Researcher: The target is a lactococcin 972 family bacteriocin from Streptomyces, possibly a single domain of it.

Target sequence: MVAINIDGSSPVRPLTVKDVGGGTWSYGTTLSGTTKTCYSNYIHQSKEHSATAKMADYSKKVTEVAGVWANAKVGASPGSTCYTYWATY

Starting antibody Fv, numbered sequentially along each chain: VH: QVQLQQSDAELVKPGASVKISCKASGYIFTFYSIHWAKQKPEQGLEWIGYIFLLNGSTKYNEKFKGKATLTADKSSSTAYMQLNSLTSEDSAVYFCKRNPYMHWGQGTTLTVSS VL: DIQMTQSPASLSVSVGETVTITCRASENIRTRVAWYQQKQGKSPQLLVYAADKLADGVPSRFSGSGSGTQYSLKINSLQSEDFGSYYCQHIYELPFTFGGGTRLEIK

Modeller: All structures and outcomes here are computed predictions, untested by experiment.

Researcher: What does heavy-chain F31L/light-chain F96G do?

Modeller: It ranks worse than the starting design, which remains the parent. Heavy-chain Phe31 in CDR-H1 makes a backbone hydrogen bond to target Trp69, and light-chain Phe96 in CDR-L3 rests against target Ser46. The variant has no reliable pose. Leucine can offer the same backbone bond, so I suspect the space left by glycine.

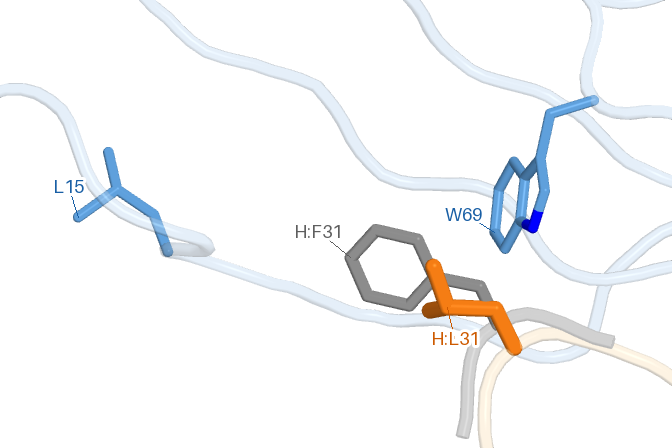
Heavy-chain F31L with target Leu15 and Trp69; close-ups show old side chains in gray, new ones in orange and target residues in blue. The close-ups each come from a single predicted structure, whose polar contacts are dashed; the discussion ignores those that don't recur across predictions.

Researcher: And heavy-chain S33L/N99H?

Modeller: That falls far behind in the prediction. Heavy-chain Ser33 hydrogen-bonds to target Gln45, while Asn99 in CDR-H3 grazes target Gly67. Leucine has no hydroxyl for that bond and both replacements add bulk, but with the binding mode uncertain, neither can be singled out.

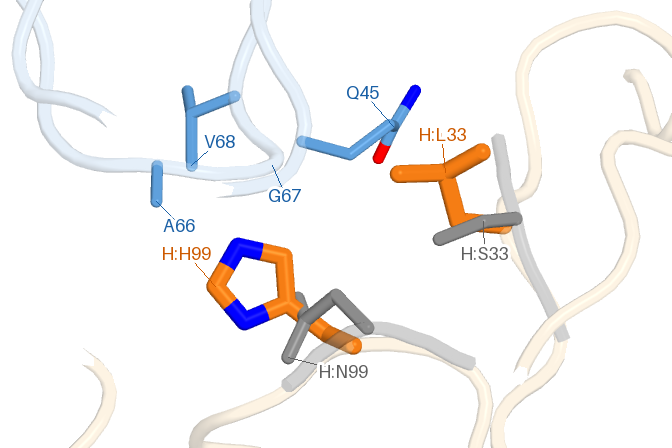
Heavy-chain S33L/N99H overlaid on the earlier pose, with target Gln45, Ala66 and Gly67.

Researcher: How about heavy-chain P100S/light-chain R32G?

Modeller: The modelled interaction gets much weaker, and no dependable pose emerges. Heavy-chain Pro100 lies against target Ala66, and light-chain Arg32 in CDR-L1 forms a salt bridge with target Glu48. Serine probably loosens CDR-H3, while glycine has no charge to offer the acid.

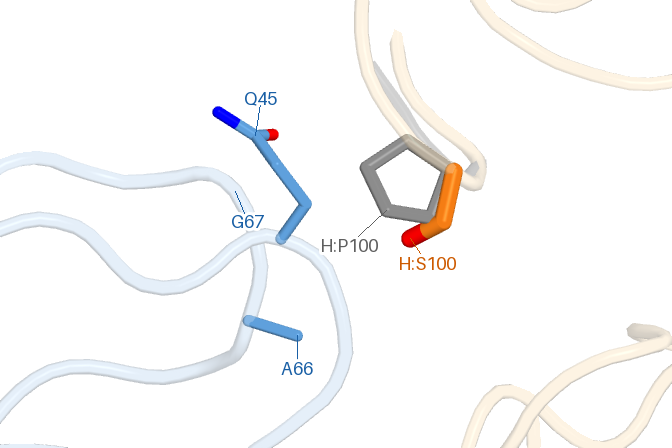
Heavy-chain P100S overlaid on the earlier pose, with target Gln45, Ala66 and Gly67.

Researcher: What happens with heavy-chain L53P/Y101E?

Modeller: It ranks worse and cannot be placed with confidence. Heavy-chain Leu53 has no consistent target contact, though proline could distort CDR-H2. Heavy-chain Tyr101 packs against target Val65, a nonpolar partner that likely suits a ring better than a carboxylate.

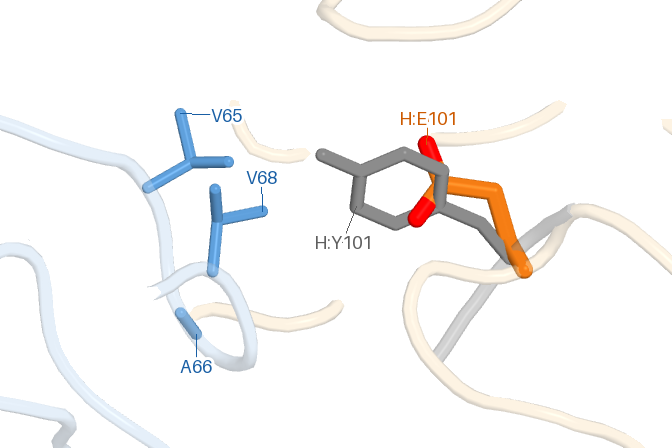
Heavy-chain Y101E with target Val65, Ala66 and Val68.

Researcher: And heavy-chain N55Y/light-chain R32W?

Modeller: This pair comes out far behind in the prediction. Heavy-chain Asn55 in CDR-H2 hydrogen-bonds to target Asp19, and light-chain Arg32 pairs with target Glu48. The pose becomes unreliable, perhaps because large, neutral rings are poor partners for these acids.

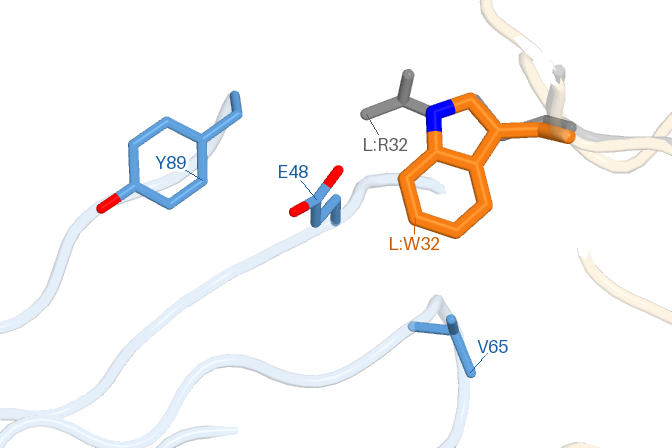
Light-chain R32W overlaid on the earlier pose, with target Glu48, Val65 and Tyr89.

Researcher: What about heavy-chain M102G/light-chain A50R?

Modeller: The modelled interaction gets stronger, and this becomes the parent. Light-chain Ala50 in CDR-L2 has no steady contact, whereas arginine reaches target Glu48 for a salt bridge and leans on target Val65. Heavy-chain position 102 has no steady contact as either residue. The added charge pairing is the likelier explanation, although glycine could also affect the loop's shape.

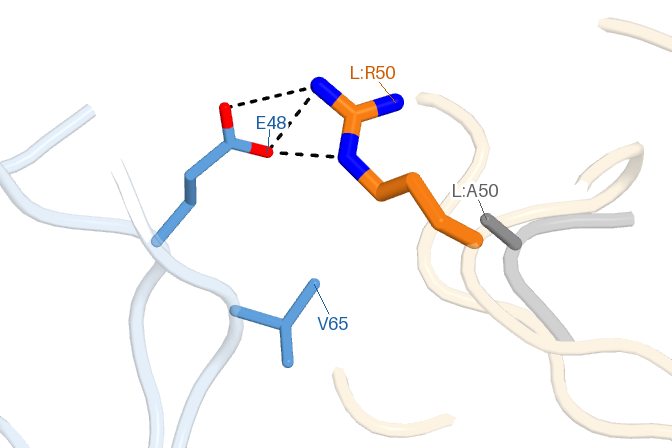
Light-chain A50R with target Glu48 and Val65.

Researcher: How does heavy-chain F31L/light-chain F96W fare?

Modeller: It ranks about level with the parent, so neither replacement is kept. Heavy-chain Leu31 retains the backbone bond to target Trp69 but loses the packing that Phe31 has on target Ile6 in this parent. Light-chain Trp96 keeps target Ser46 and adds Gln45. The changes may offset each other, or both may matter little.

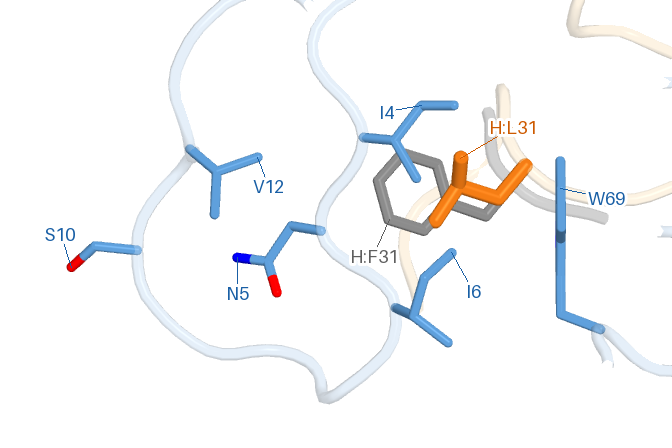
Heavy-chain F31L with target residues including Ile6, Val12 and Trp69.

Researcher: And heavy-chain F31W/P100F?

Modeller: That ranks far worse. In the parent, heavy-chain Phe31 contacts target Ile6 and Trp69, and Pro100 fits against target Ala66 and Gly67. The variant finds no convincing pose. Phenylalanine may be too bulky for such a close approach to the target loop, though the tryptophan could contribute.

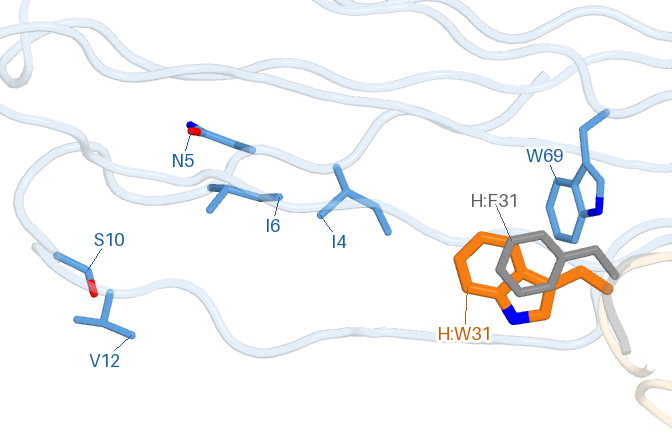
Heavy-chain F31W with target residues including Ile6, Val12 and Trp69.

Researcher: What does heavy-chain N55R/S57H give?

Modeller: It comes out ahead in the prediction, and both replacements carry forward. In the parent, heavy-chain Asn55 only brushes target Asp19 and Thr24, and Ser57 has no stable contact. Arg55 forms a salt bridge with Asp19 and lies along target Val17, Asp19 and Thr24, while His57 hydrogen-bonds to Asp19. Longer side chains with hydrogen-bond donors seem to suit this acidic spot on a strand, though their shares cannot be separated. Heavy-chain Asn99 also gains a hydrogen bond to the backbone of target Gly67.

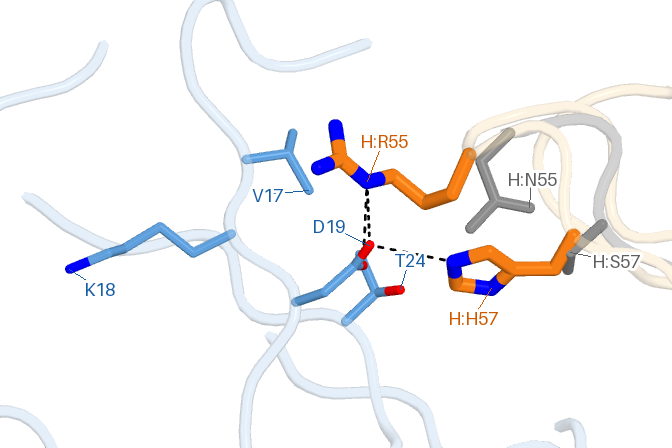
Heavy-chain N55R/S57H with target Val17, Lys18, Asp19 and Thr24.

Researcher: What about heavy-chain P100D/Y101S?

Modeller: The modelled interaction weakens sharply, leaving the pose unresolved. Heavy-chain Pro100 and Tyr101 cover target Val65, Ala66 and Gly67. Aspartate and serine offer little nonpolar surface, so they probably match that stretch poorly.

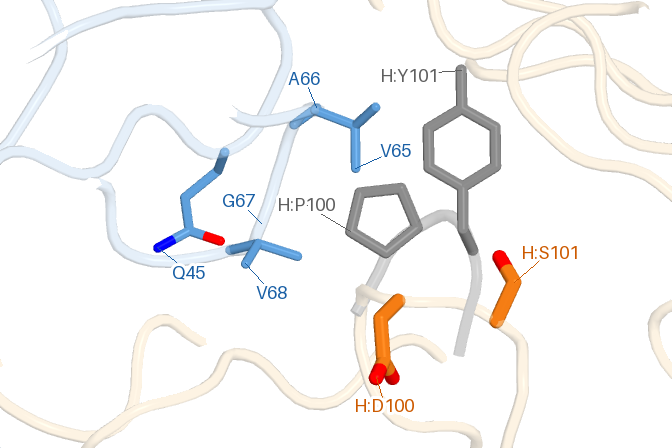
Heavy-chain P100D/Y101S overlaid on the earlier pose, with target Val65, Ala66 and Gly67.

Researcher: And heavy-chain S33Y/light-chain R30L?

Modeller: It lands far behind the parent in the prediction, without a trustworthy pose. Light-chain Arg30 in CDR-L1 only skims target Tyr89, whereas heavy-chain Ser33 bonds to target Gln45, which makes S33Y the likelier cause. Tyrosine has a hydroxyl too, but holds it much farther from the backbone.

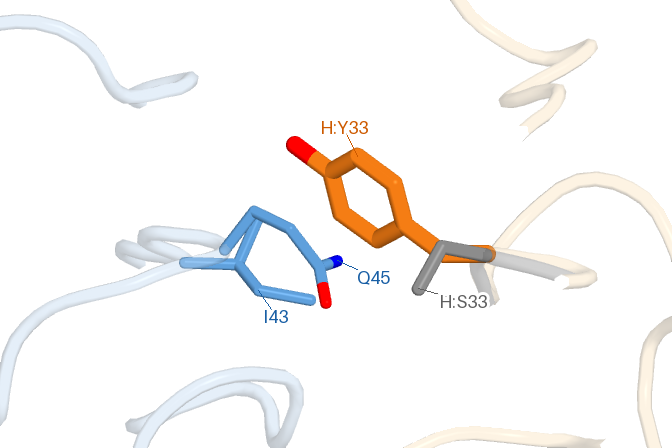
Heavy-chain S33Y with target Ile43 and Gln45.

Researcher: What if the pair is heavy-chain S33Y/Y101I?

Modeller: It also ranks far worse, with the placement uncertain. The parent's contacts at stake are heavy-chain Ser33 with target Gln45 and heavy-chain Tyr101 with target Val65. Isoleucine is nonpolar but lacks the ring's reach. Every larger residue at heavy-chain position 33 accompanies a steep drop, which suggests limited room, though none appears alone.

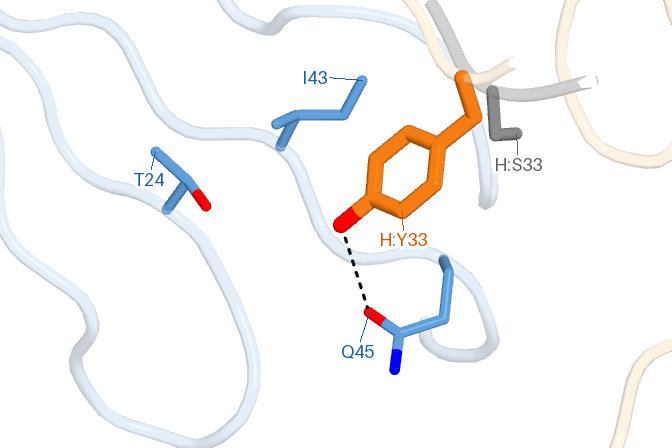
Heavy-chain S33Y with target Thr24, Ile43 and Gln45.

Researcher: How does heavy-chain R55N/Y101E do?

Modeller: The modelled interaction gets much weaker. Returning to asparagine gives up the charge and length that heavy-chain Arg55 brings to target Val17, Asp19 and Thr24, while glutamate replaces the ring on target Val65. No firm pose remains, and either loss could be responsible.

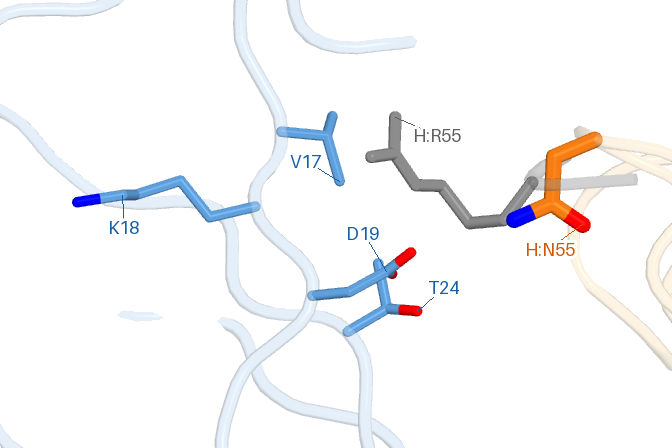
Heavy-chain R55N overlaid on the earlier pose, with target Val17, Asp19 and Thr24.

Researcher: And heavy-chain F31L/N99I?

Modeller: It ranks better and becomes the parent. Heavy-chain Leu31 preserves the backbone bond to target Trp69. At heavy-chain position 99, asparagine's hydrogen bond to the backbone of target Gly67 gives way to isoleucine packing on that residue. Since F31L brings no evident gain in its other pairings, I infer that nonpolar cover on Gly67 helps, but this round does not isolate it.

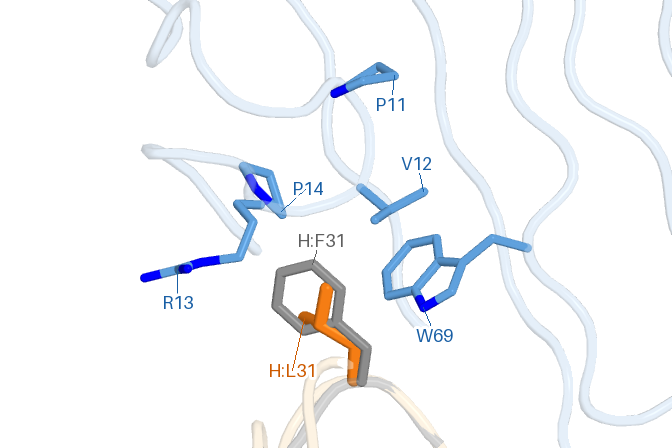
Heavy-chain F31L with target residues including Val12, Pro14 and Trp69.

Researcher: What comes of heavy-chain Y101D/light-chain R50G?

Modeller: It finishes far behind in the prediction, so the parent stays. Heavy-chain Tyr101's packing on target Val65 and light-chain Arg50's salt bridge with target Glu48 disappear, and neither new residue holds a contact. Heavy-chain Ile99 also leaves target Gly67. Heavy-chain Pro100 picks up target Val68, apparently too little to compensate.

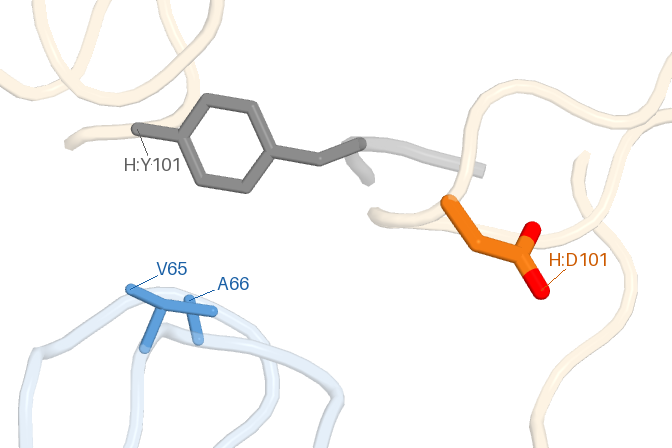
Heavy-chain Y101D with target Val65 and Ala66.

Researcher: Which design is best overall?

Modeller: The one carrying heavy-chain F31L/N55R/S57H/N99I/M102G and light-chain A50R. It ranks far better than the start, and its predicted interface is confident.

Its sequence: VH: QVQLQQSDAELVKPGASVKISCKASGYIFTLYSIHWAKQKPEQGLEWIGYIFLLRGHTKYNEKFKGKATLTADKSSSTAYMQLNSLTSEDSAVYFCKRIPYGHWGQGTTLTVSS VL: DIQMTQSPASLSVSVGETVTITCRASENIRTRVAWYQQKQGKSPQLLVYRADKLADGVPSRFSGSGSGTQYSLKINSLQSEDFGSYYCQHIYELPFTFGGGTRLEIK

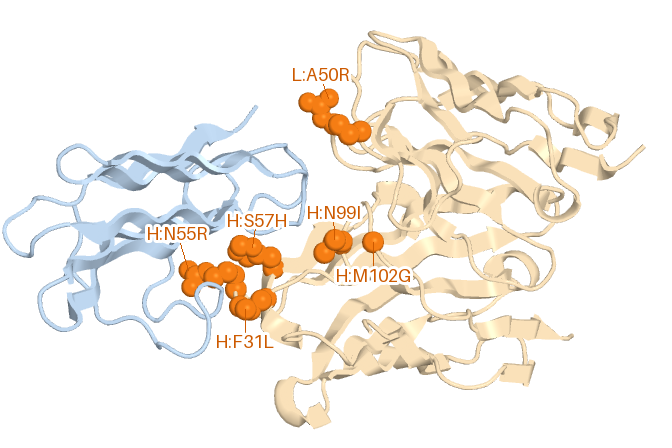
The final complex, with the target pale blue, the binder pale orange and side chains differing from the start as orange spheres.

Researcher: So what does this target want from a binder?

Modeller: The predictions favor positive charge and hydrogen-bond donors at its acids: heavy-chain Arg55 and His57 at target Asp19, and light-chain Arg32 and Arg50 at target Glu48. Along the target loop from Val65 to Gly67, they favor nonpolar cover from heavy-chain Ile99, Pro100 and Tyr101.

Target Gln45 appears to want the small hydroxyl side chain of heavy-chain Ser33, with heavy-chain Tyr50 and Phe52 packed nearby. Light-chain Leu94 and Phe96 cover target Ser46, and tryptophan seems tolerated in place of that phenylalanine. Heavy-chain Tyr32 and Leu54 pack against target Trp69, while heavy-chain position 31 bonds to it through the backbone as either phenylalanine or leucine.

The predictions argue against bulk at heavy-chain position 33, replacing heavy-chain Pro100, acidic or small side chains at heavy-chain position 101, and removing the arginines that meet the target's acids. Because every round pairs replacements, these preferences remain inferences.